The target is D-ribose pyranase from Bacillus cereus: MKKHGVLNSEIAAVLASLGHTDTIVIADCGLPIPDGVKRIDLAVEIGKPSFLDVLQVVADDMAIEKVTLAEEVINNNAEVNKEIELKLIEPAFEYVSHEQFKEHTKKAKAIIRTGEATPYANVILHAGVIF

Our starting binder is an antibody Fv: VH: QITLKESGPTLVKPTQTLTLTCTVSGFALANRVVHWIRQPPGKALEWLGVILRIGPKDYNAAFMSRLTITKDNSKNQVVLTMNNMDPVDTATYYCARYGAKKPSFHYWGQGTLVTVSS VL: DIQMTQSPSSLSASVGDRVTITCKASQDISNDLAWYQQKPGKAPKLLIYDASSRATGVPDRFSGSGYGTDFTFTISSLQPEDIATYFCQQYYHTPYTFGQGTKLEIK

The predicted pose of the binder on its target:
């Protein structure tokens, strides 16, 4: 049994393989997942697991230099936007349109789907370095 | 060296507006978030609020009708304004900042006691 | 708002004793829990973050444990300089909330 860190084997494998500037996505249950991008589907039912619970676990085990959010989150899901900014202290923040956000997800190494059912609860995490 | 220091009046009359300034050094205020926290004598700490790097302000609902937090990145200052002060608002007021990587308050100002009395 | 209930409210112990303080959250806060020490007239000092990680420069006798709602703070061998009030704090969701504190005295 692992003593700490991400327990989910698919997430752990992806995190271990990330190179500098590679991306992963943590998504609400409604975000379209492009063909050809690895889908890690954690959703059990509406709301479970929450977006923020999954973000916490991943962020504790990943070097992150930049995050990208849809600018629509600012006015349409202020709670999620606020909690992302308060939990992720080191990364630079970038806001793009939701359409640009969806285009950027095509390059992700994986998209982790949560049960989150609130709007625009999605983040692109850009891998940093530990050295 | 990272420092935070609260300044402003130590005595305020009921109904007046309190303005406190947190002056920071050793880091760029554009890159870090500073919170306001108070402690009434002999009581628990109370988180008042924060102005985010990007996006809206976040205030404790108990105070949000009276509370404004602003900042000036070029002056390294975060300003707390609280309207309609009452004797129950007598407290030591702190500004505080997270450590580099975790959202726990590693850096605190020395605090300033504000007494609200006639 | 997430309520933090701390127990006991005061505690008297001898030098060398093992001291245990508990903190209970009104909802699951994962490990987003800090412990602070506060001496009279001073600002709080962070001792433990993420429920169990010691802050830099904090002696080994201070430790924390827990996950979810039930958290424990321990001083393994009480020293005279440990006279203070100790607080837990959740940082899972704003407004951040603090326990009411435990005042620790030496017999």
């Amino acid at each position: 049994m692992k003593k700490h860190g991400v327990l989910n084997s698919e997430i752990a494998a992806v995190l271990a393989s990330l190179g500098h500037t590679d991306t992963i996505v943590i998504a609400d249950c409604g975000l379209p997942i492009p063909d050809g991008v690895k889908r890690i589907d954690l959703a059990v039912e509406i709301g479970k697991p929450s977006f923020l619970d999954v973000l916490q676990v991943v962020a504790d085990d990943m070097a992150i230099e930049k995050v990208t959010l849809a600018e629509e989150v600012i006015n349409n899901n202020a709670e999620v936007n606020k909690e992302i900014e308060l939990k992720l202290i080191e990364p630079a923040f970038e806001y793009v349109s939701h359409e640009q956000f969806k285009e950027h997800t095509k390059k992700a190494k994986a998209i982790i789907r949560t049960g989150e059912a609130t709007p625009y609860a999605n983040v692109i995490l850009h891998a940093g370095v530990i050295f | 060296q990272i420092t935070l220091k609260e300044s402003g009046p130590t005595l305020v009359k009921p109904t007046q507006t309190l303005t406190l300034t947190c002056t920071v050094s050793g880091f760029a205020l554009a890159n870090r978030v500073v919170h306001w926290i108070r402690q009434p004598p002999g009581k628990a700490l109370e988180w008042l609020g924060v102005i985010l790097r990007i996006g809206p302000k976040d205030y404790n609902a108990a105070f949000m009708s009276r509370l404004t937090i602003t900042k000036d990145n070029s002056k390294n200052q975060v300003v707390l304004t609280m309207n309609n002060m009452d004797p129950v608002d007598t407290a030591t007021y702190y500004c505080a900042r997270y450590g580099a990587k975790k959202p726990s308050f590693h850096y605190w100002g020395q605090g300033t006691l504000v007494t609200v009395s006639s | 708002d997430i309520q933090m209930t701390q127990s006991p409210s005061s505690l008297s112990a001898s030098v060398g004793d093992r001291v245990t303080i508990t903190c209970k959250a009104s909802q699951d806060i994962s490990n987003d829990l800090a412990w602070y020490q506060q001496k009279p007239g001073k600002a709080p000092k962070l001792l433990i973050y993420d429920a169990s990680s010691r802050a830099t420069g904090v002696p080994d006798r201070f430790s924390g444990s827990g996950y979810g709602t039930d958290f424990t703070f321990t001083i393994s061998s009480l020293q005279p300089e440990d006279i203070a009030t100790y607080f837990c704090q959740q940082y899972y969701h704003t407004p951040y909330t603090f326990g009411q504190g435990t005042k620790l005295e030496i017999k």

HC and LC mark the antibody's heavy and light chains, and residues without either tag belong to the target. Numbering runs sequentially along each chain and follows no antibody scheme. Nothing here comes from a measurement: every structure and every effect on binding is predicted.

The site centres on a helical stretch of the target, K82 through K87, and the loop that follows it, L88 through P91. Beyond that lies a strand bearing A92, F93 and Y95. At the start, CDR-H2 and CDR-L3 meet the helix, while CDR-H3 lies against the loop. We compare each design with the best one so far, which we call the reference.

We begin with HC A100S in CDR-H3, where the alanine only grazes target I89 and E90. Predicted binding resembles that of the reference, so we keep the alanine. The serine grazes the same residues, and its hydroxyl apparently finds nothing useful to do.

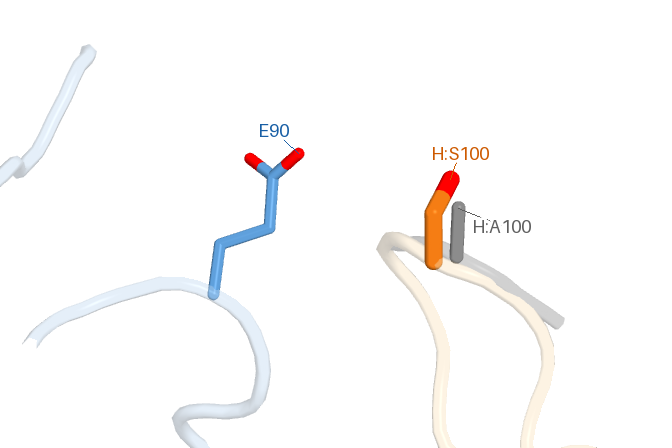
HC A100S is shown beside target E90, with the old side chain in gray, the new one in orange and the target in blue. In every panel, a dashed line is a polar contact in that particular model; a bond that most other predictions lack is treated as absent in the text.

HC R53V takes us to CDR-H2. The arginine lies against target E85, forms a salt bridge with it, and hydrogen-bonds to the backbone of E85, L88 and I89. Next to the reference, this design is predicted to bind worse. Valine retains only the hydrogen bond from its own backbone to E85, presumably because a short, nonpolar side chain can supply neither the reach nor the charge.

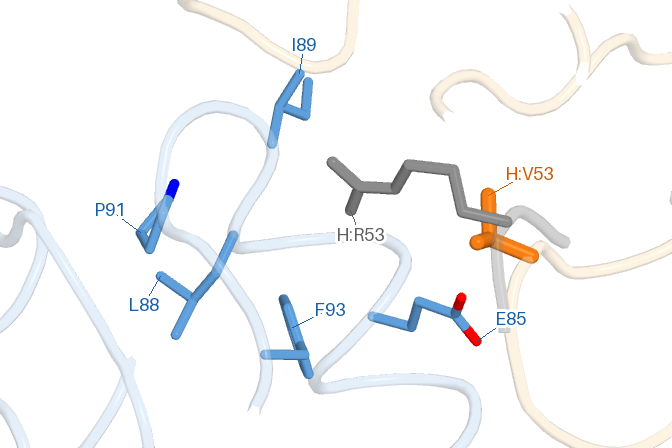
HC R53V is shown with target E85, L88, I89, P91 and F93.

Next door is HC I54R. The isoleucine rests on target Y95, and its backbone hydrogen-bonds to E85. Once the edit is introduced, the antibody becomes a far tighter binder in the prediction, and this is our new reference. The arginine spans both I74 and Y95. Other contacts shift too: HC R53 now lies on F93, and HC A100 pairs backbone to backbone with E90. A plausible reading is that the longer side chain covers hydrophobic surface that isoleucine cannot reach.

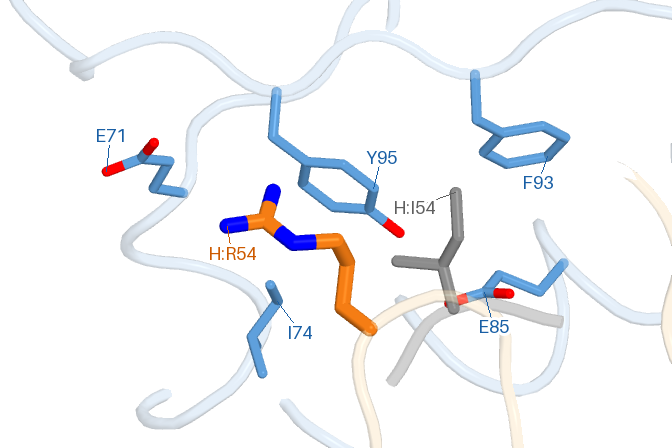
HC I54R is shown among target E71, I74, E85, F93 and Y95.

In CDR-L3, LC Y96F removes the hydroxyl from a tyrosine that just brushes target L86. We flag this one as slightly looser than the reference in the prediction, and the tyrosine stays. Phenylalanine makes no lasting contact, and the hydrogen bonds from LC T94 to K82 and HC A100 to E90 disappear. The hydroxyl may help position the surrounding loops.

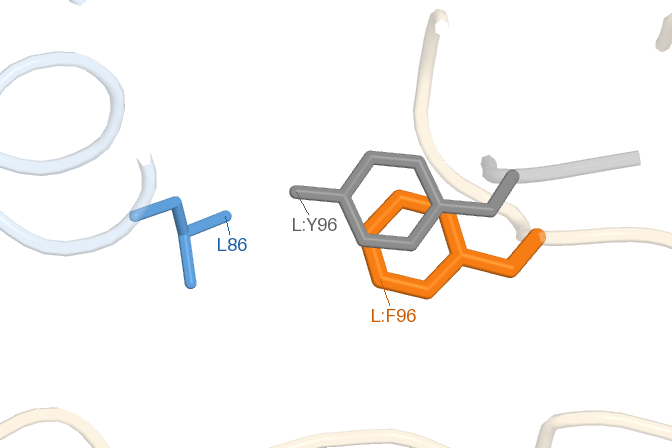
LC Y96F is shown near target L86.

HC D58Q changes a CDR-H2 aspartate that sits against target K82 and forms a salt bridge with it. Predicted binding probably trails that of the reference. Glutamine still touches the lysine but cannot pair with its charge, which would account for a loss.

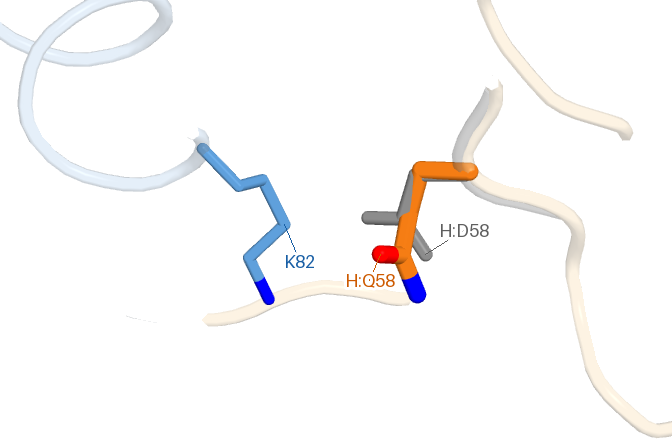
HC D58Q is shown with target K82.

With HC R53F, we replace an arginine that now lies on target E85 and F93, holding E85 through hydrogen bonds and a salt bridge. Next to the reference, the design is computed to bind far worse. The ring only skims those residues, HC R54 leaves I74, and HC D58 ends up near the like charge of E83. A rigid, uncharged ring seems both to forfeit the polar contacts and to unsettle the loop.

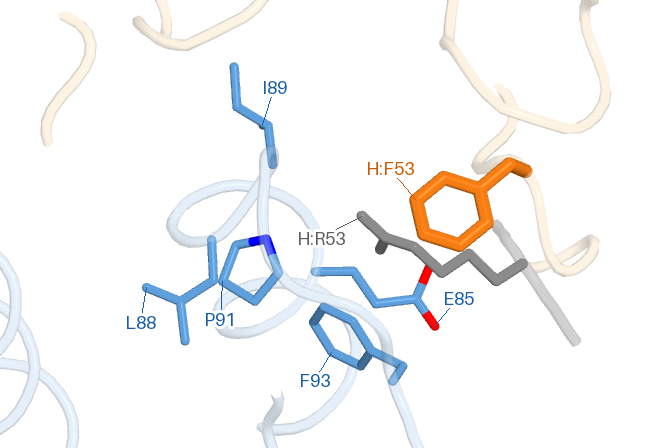
HC R53F is shown with target E85, L88, I89, P91 and F93.

HC R32K is in CDR-H1, where the arginine leans on target E90 and hydrogen-bonds to the backbone of I89 and E90. With this edit, the modelled antibody becomes neither tighter nor weaker, and we keep the arginine. Lysine preserves the bond to I89, which suggests that another long, positive hydrogen-bond donor can serve this loop.

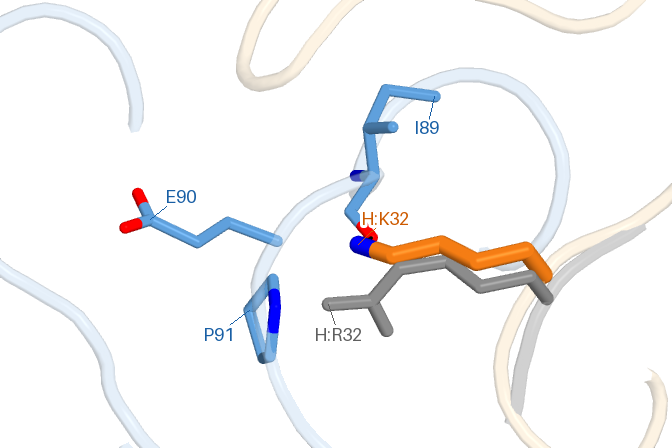
HC R32K is shown beside target I89, E90 and P91.

HC R53A trims to a methyl group the arginine that bridges to target E85 and covers F93. The prediction flags it as looser than the reference. Only its backbone hydrogen bond to E85 survives. HC R54 picks up a salt bridge to E85 but lets go of I74, so the neighbour apparently cannot do both jobs.

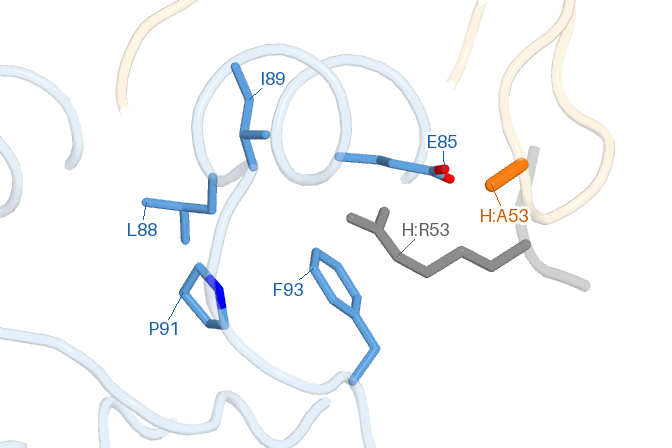
HC R53A is shown with target E85, L88, I89, P91 and F93.

Back in CDR-L3, LC Y92L replaces a tyrosine that, in the current reference, makes only glancing contact with target E83 and K87. Predicted binding surpasses that of the reference, and we carry the leucine forward alongside HC I54R. Its backbone hydrogen-bonds to K87. A smaller side chain may let the loop settle, but tyrosine makes that same bond in the starting design, so the contacts explain the gain only in part.

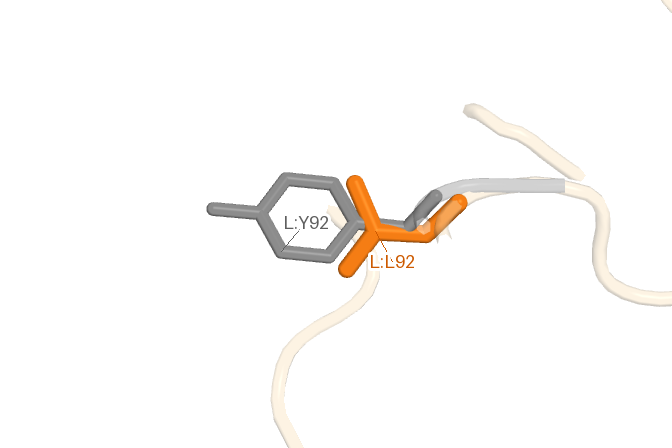
LC Y92L is shown with no target residue close enough to be drawn.

HC P56T alters a CDR-H2 proline that rests against target I74. Next to the reference, this design is expected to bind worse. Threonine hardly reaches I74 and N81, and although HC R54 gains a salt bridge to E71, HC K102 loses its bridge to D60. Proline probably offers both a snug nonpolar contact and a constraint on the loop's shape.

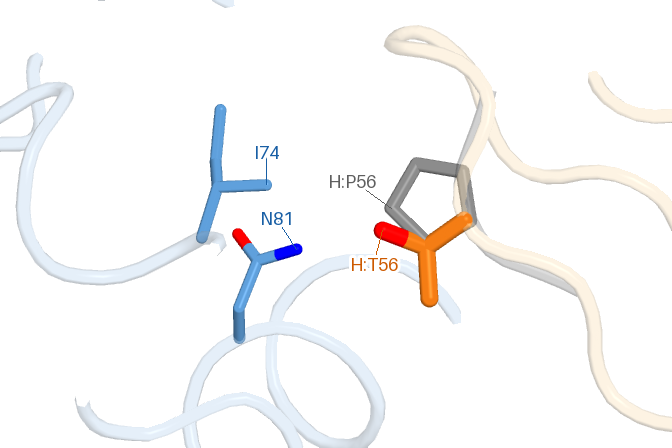
HC P56T is shown near target I74 and N81.

HC A100Y puts a large ring where alanine meets target E90 backbone to backbone. Once it is introduced, predicted binding is neither tighter nor weaker. The tyrosine lies against E90 and the backbone bond is gone, perhaps an even trade.

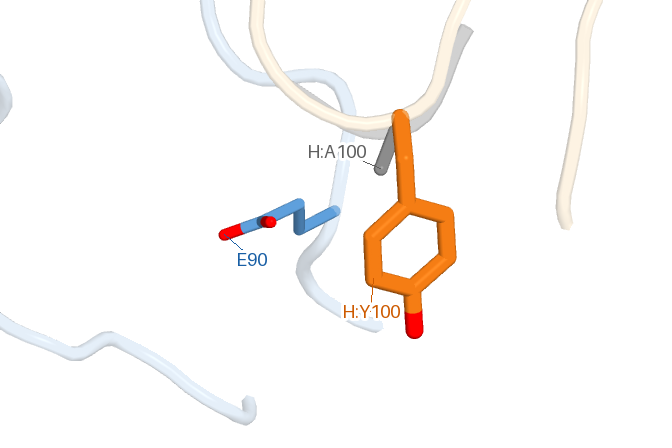
HC A100Y is shown beside target E90.

HC A100K gives a positive charge to that same alanine position, with its backbone bond to target E90. We flag it as about level with the reference in the prediction, so alanine remains. Lysine keeps the bond, lies along E90 and adds a salt bridge. Such a bridge may earn little once we count the cost of shedding water and immobilizing a flexible side chain.

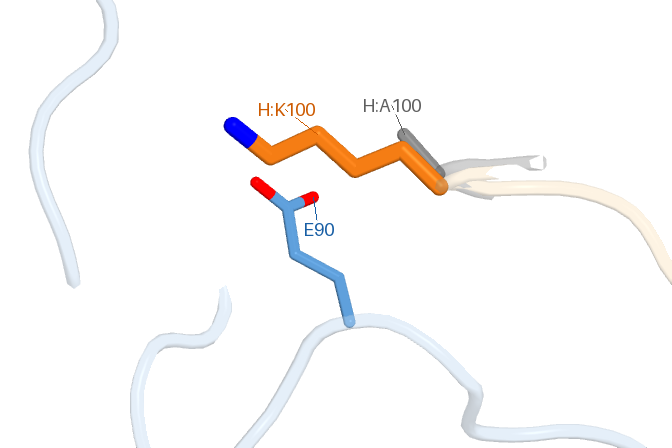
HC A100K is shown beside target E90.

HC N31Q lengthens a CDR-H1 asparagine that has no persistent contact with the target. Computed binding slightly surpasses that of the reference, and this design takes its place. Glutamine rests on target A92 and hydrogen-bonds to the backbone of F93. The extra methylene seems to bring the amide within range of the strand.

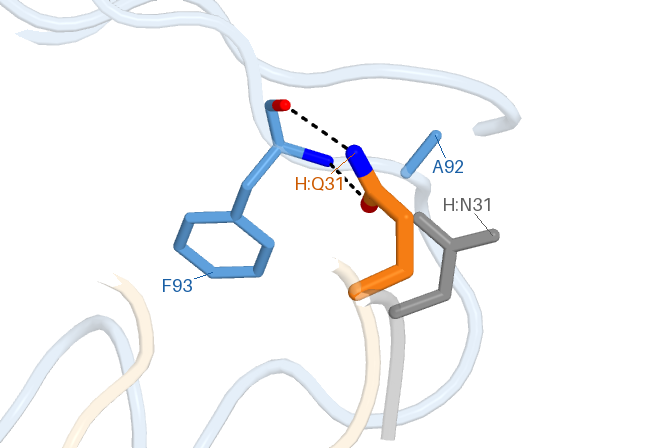
HC N31Q is shown with target A92 and F93.

Now consider HC R54F. In this reference, the arginine covers target I74 and Y95 and also forms a salt bridge with E71. By comparison, the phenylalanine design is predicted to bind worse. The ring holds only Y95, and HC P56 also comes away from I74. Either the lost charge or the lost contact with I74 could be responsible, and this design alone cannot separate them.

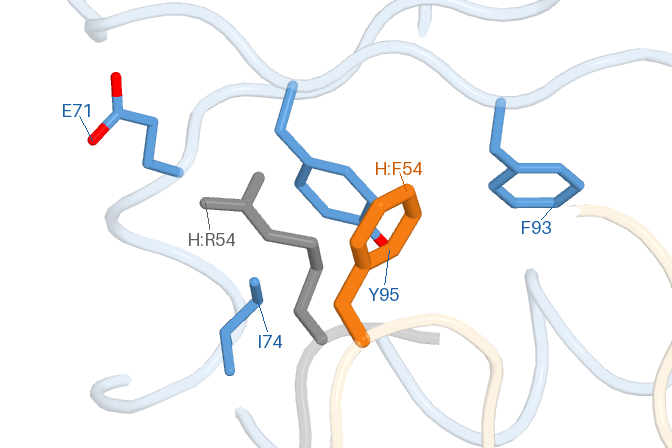
HC R54F is shown among target E71, I74, F93 and Y95.

HC R53K swaps one positive side chain for another where arginine engages target E85 and F93. With lysine in place, the antibody becomes a weaker binder in the prediction. Lysine still touches both residues and keeps the salt bridge, but the side-chain hydrogen bond to the E85 backbone goes, as do the bonds from HC R32 and HC A100 to E90. Charge alone appears insufficient, and arginine's branched guanidinium group probably matters because it can serve several acceptors at once.

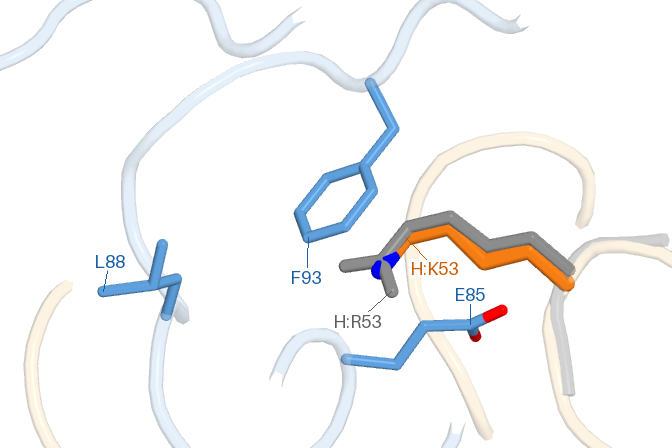
HC R53K is shown with target E85, L88 and F93.

HC R32Y replaces an arginine that currently hydrogen-bonds to the backbone of target E90 and P91. The prediction flags this design as looser than the reference. Tyrosine lies against I89 without making those bonds, and HC Q31 shifts from the strand to the loop. Taken with the lysine design, this suggests that the loop's backbone carbonyls prefer a flexible, positive donor to a ring.

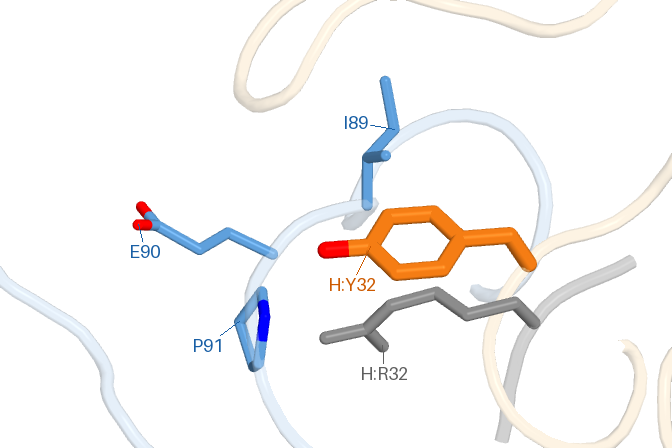
HC R32Y is shown beside target I89, E90 and P91.

HC R54L puts an aliphatic side chain where arginine bridges to target E71 and covers I74 and Y95. Modelled binding resembles that of the reference, which stays unchanged. Leucine gives up the salt bridge but touches both I74 and Y95. Arginine and leucine reach I74, whereas isoleucine and phenylalanine do not, so that contact probably matters more here than charge.

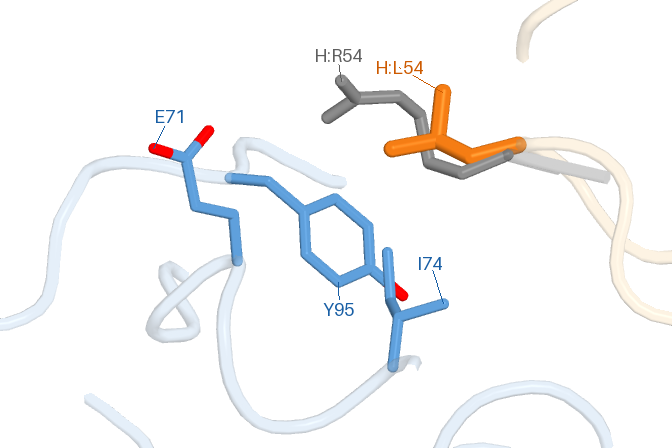
HC R54L is shown with target E71, I74 and Y95.

HC R53Y offers a ring with a hydroxyl in place of the arginine that pairs with target E85 and lies on F93. Next to the reference, it is predicted to bind far worse. Tyrosine still touches E85 and bonds to it through its own backbone, but loses the salt bridge, the side-chain hydrogen bond and F93. HC Q31 leaves the strand, while HC D58 and LC D32 come close to the like charges of E83 and D60, respectively. As with phenylalanine, the ring seems to disturb the fit well beyond its own position.

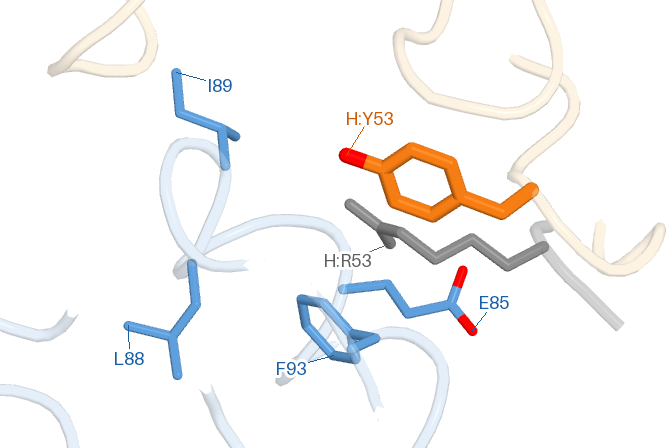
HC R53Y is shown with target E85, L88, I89 and F93.

The best design overall is HC N31Q + HC I54R + LC Y92L, predicted to bind far better than the start, with a confidently modelled interface: VH: QITLKESGPTLVKPTQTLTLTCTVSGFALAQRVVHWIRQPPGKALEWLGVILRRGPKDYNAAFMSRLTITKDNSKNQVVLTMNNMDPVDTATYYCARYGAKKPSFHYWGQGTLVTVSS VL: DIQMTQSPSSLSASVGDRVTITCKASQDISNDLAWYQQKPGKAPKLLIYDASSRATGVPDRFSGSGYGTDFTFTISSLQPEDIATYFCQQYLHTPYTFGQGTKLEIK

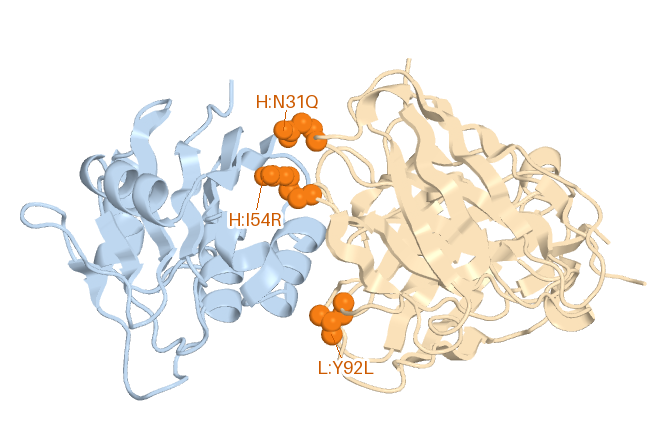
The whole final complex is shown with the target in pale blue, the binder in pale orange and the side chains that differ from the start as orange spheres.

So what does this target want? The predictions favor an interface carried by CDR-H2. They call for arginine at HC 53, engaging both the charge and the backbone of target E85, and for a side chain at HC 54 that covers I74 and Y95 together, as arginine or leucine does. Proline is preferred at HC 56, against I74, and probably an acid at HC 58, opposite K82.

Around that core, they favor a long, positive donor at HC 32 for the target loop's backbone, leucine over tyrosine at LC 92, and, by slight margins, glutamine at HC 31 and tyrosine at LC 96. HC 100 accepts small, aromatic and positive side chains without rewarding any of those tried. What the predictions warn against is an aromatic ring at HC 32 or HC 54, and above all replacing HC R53, where even lysine falls short and rings cost the most.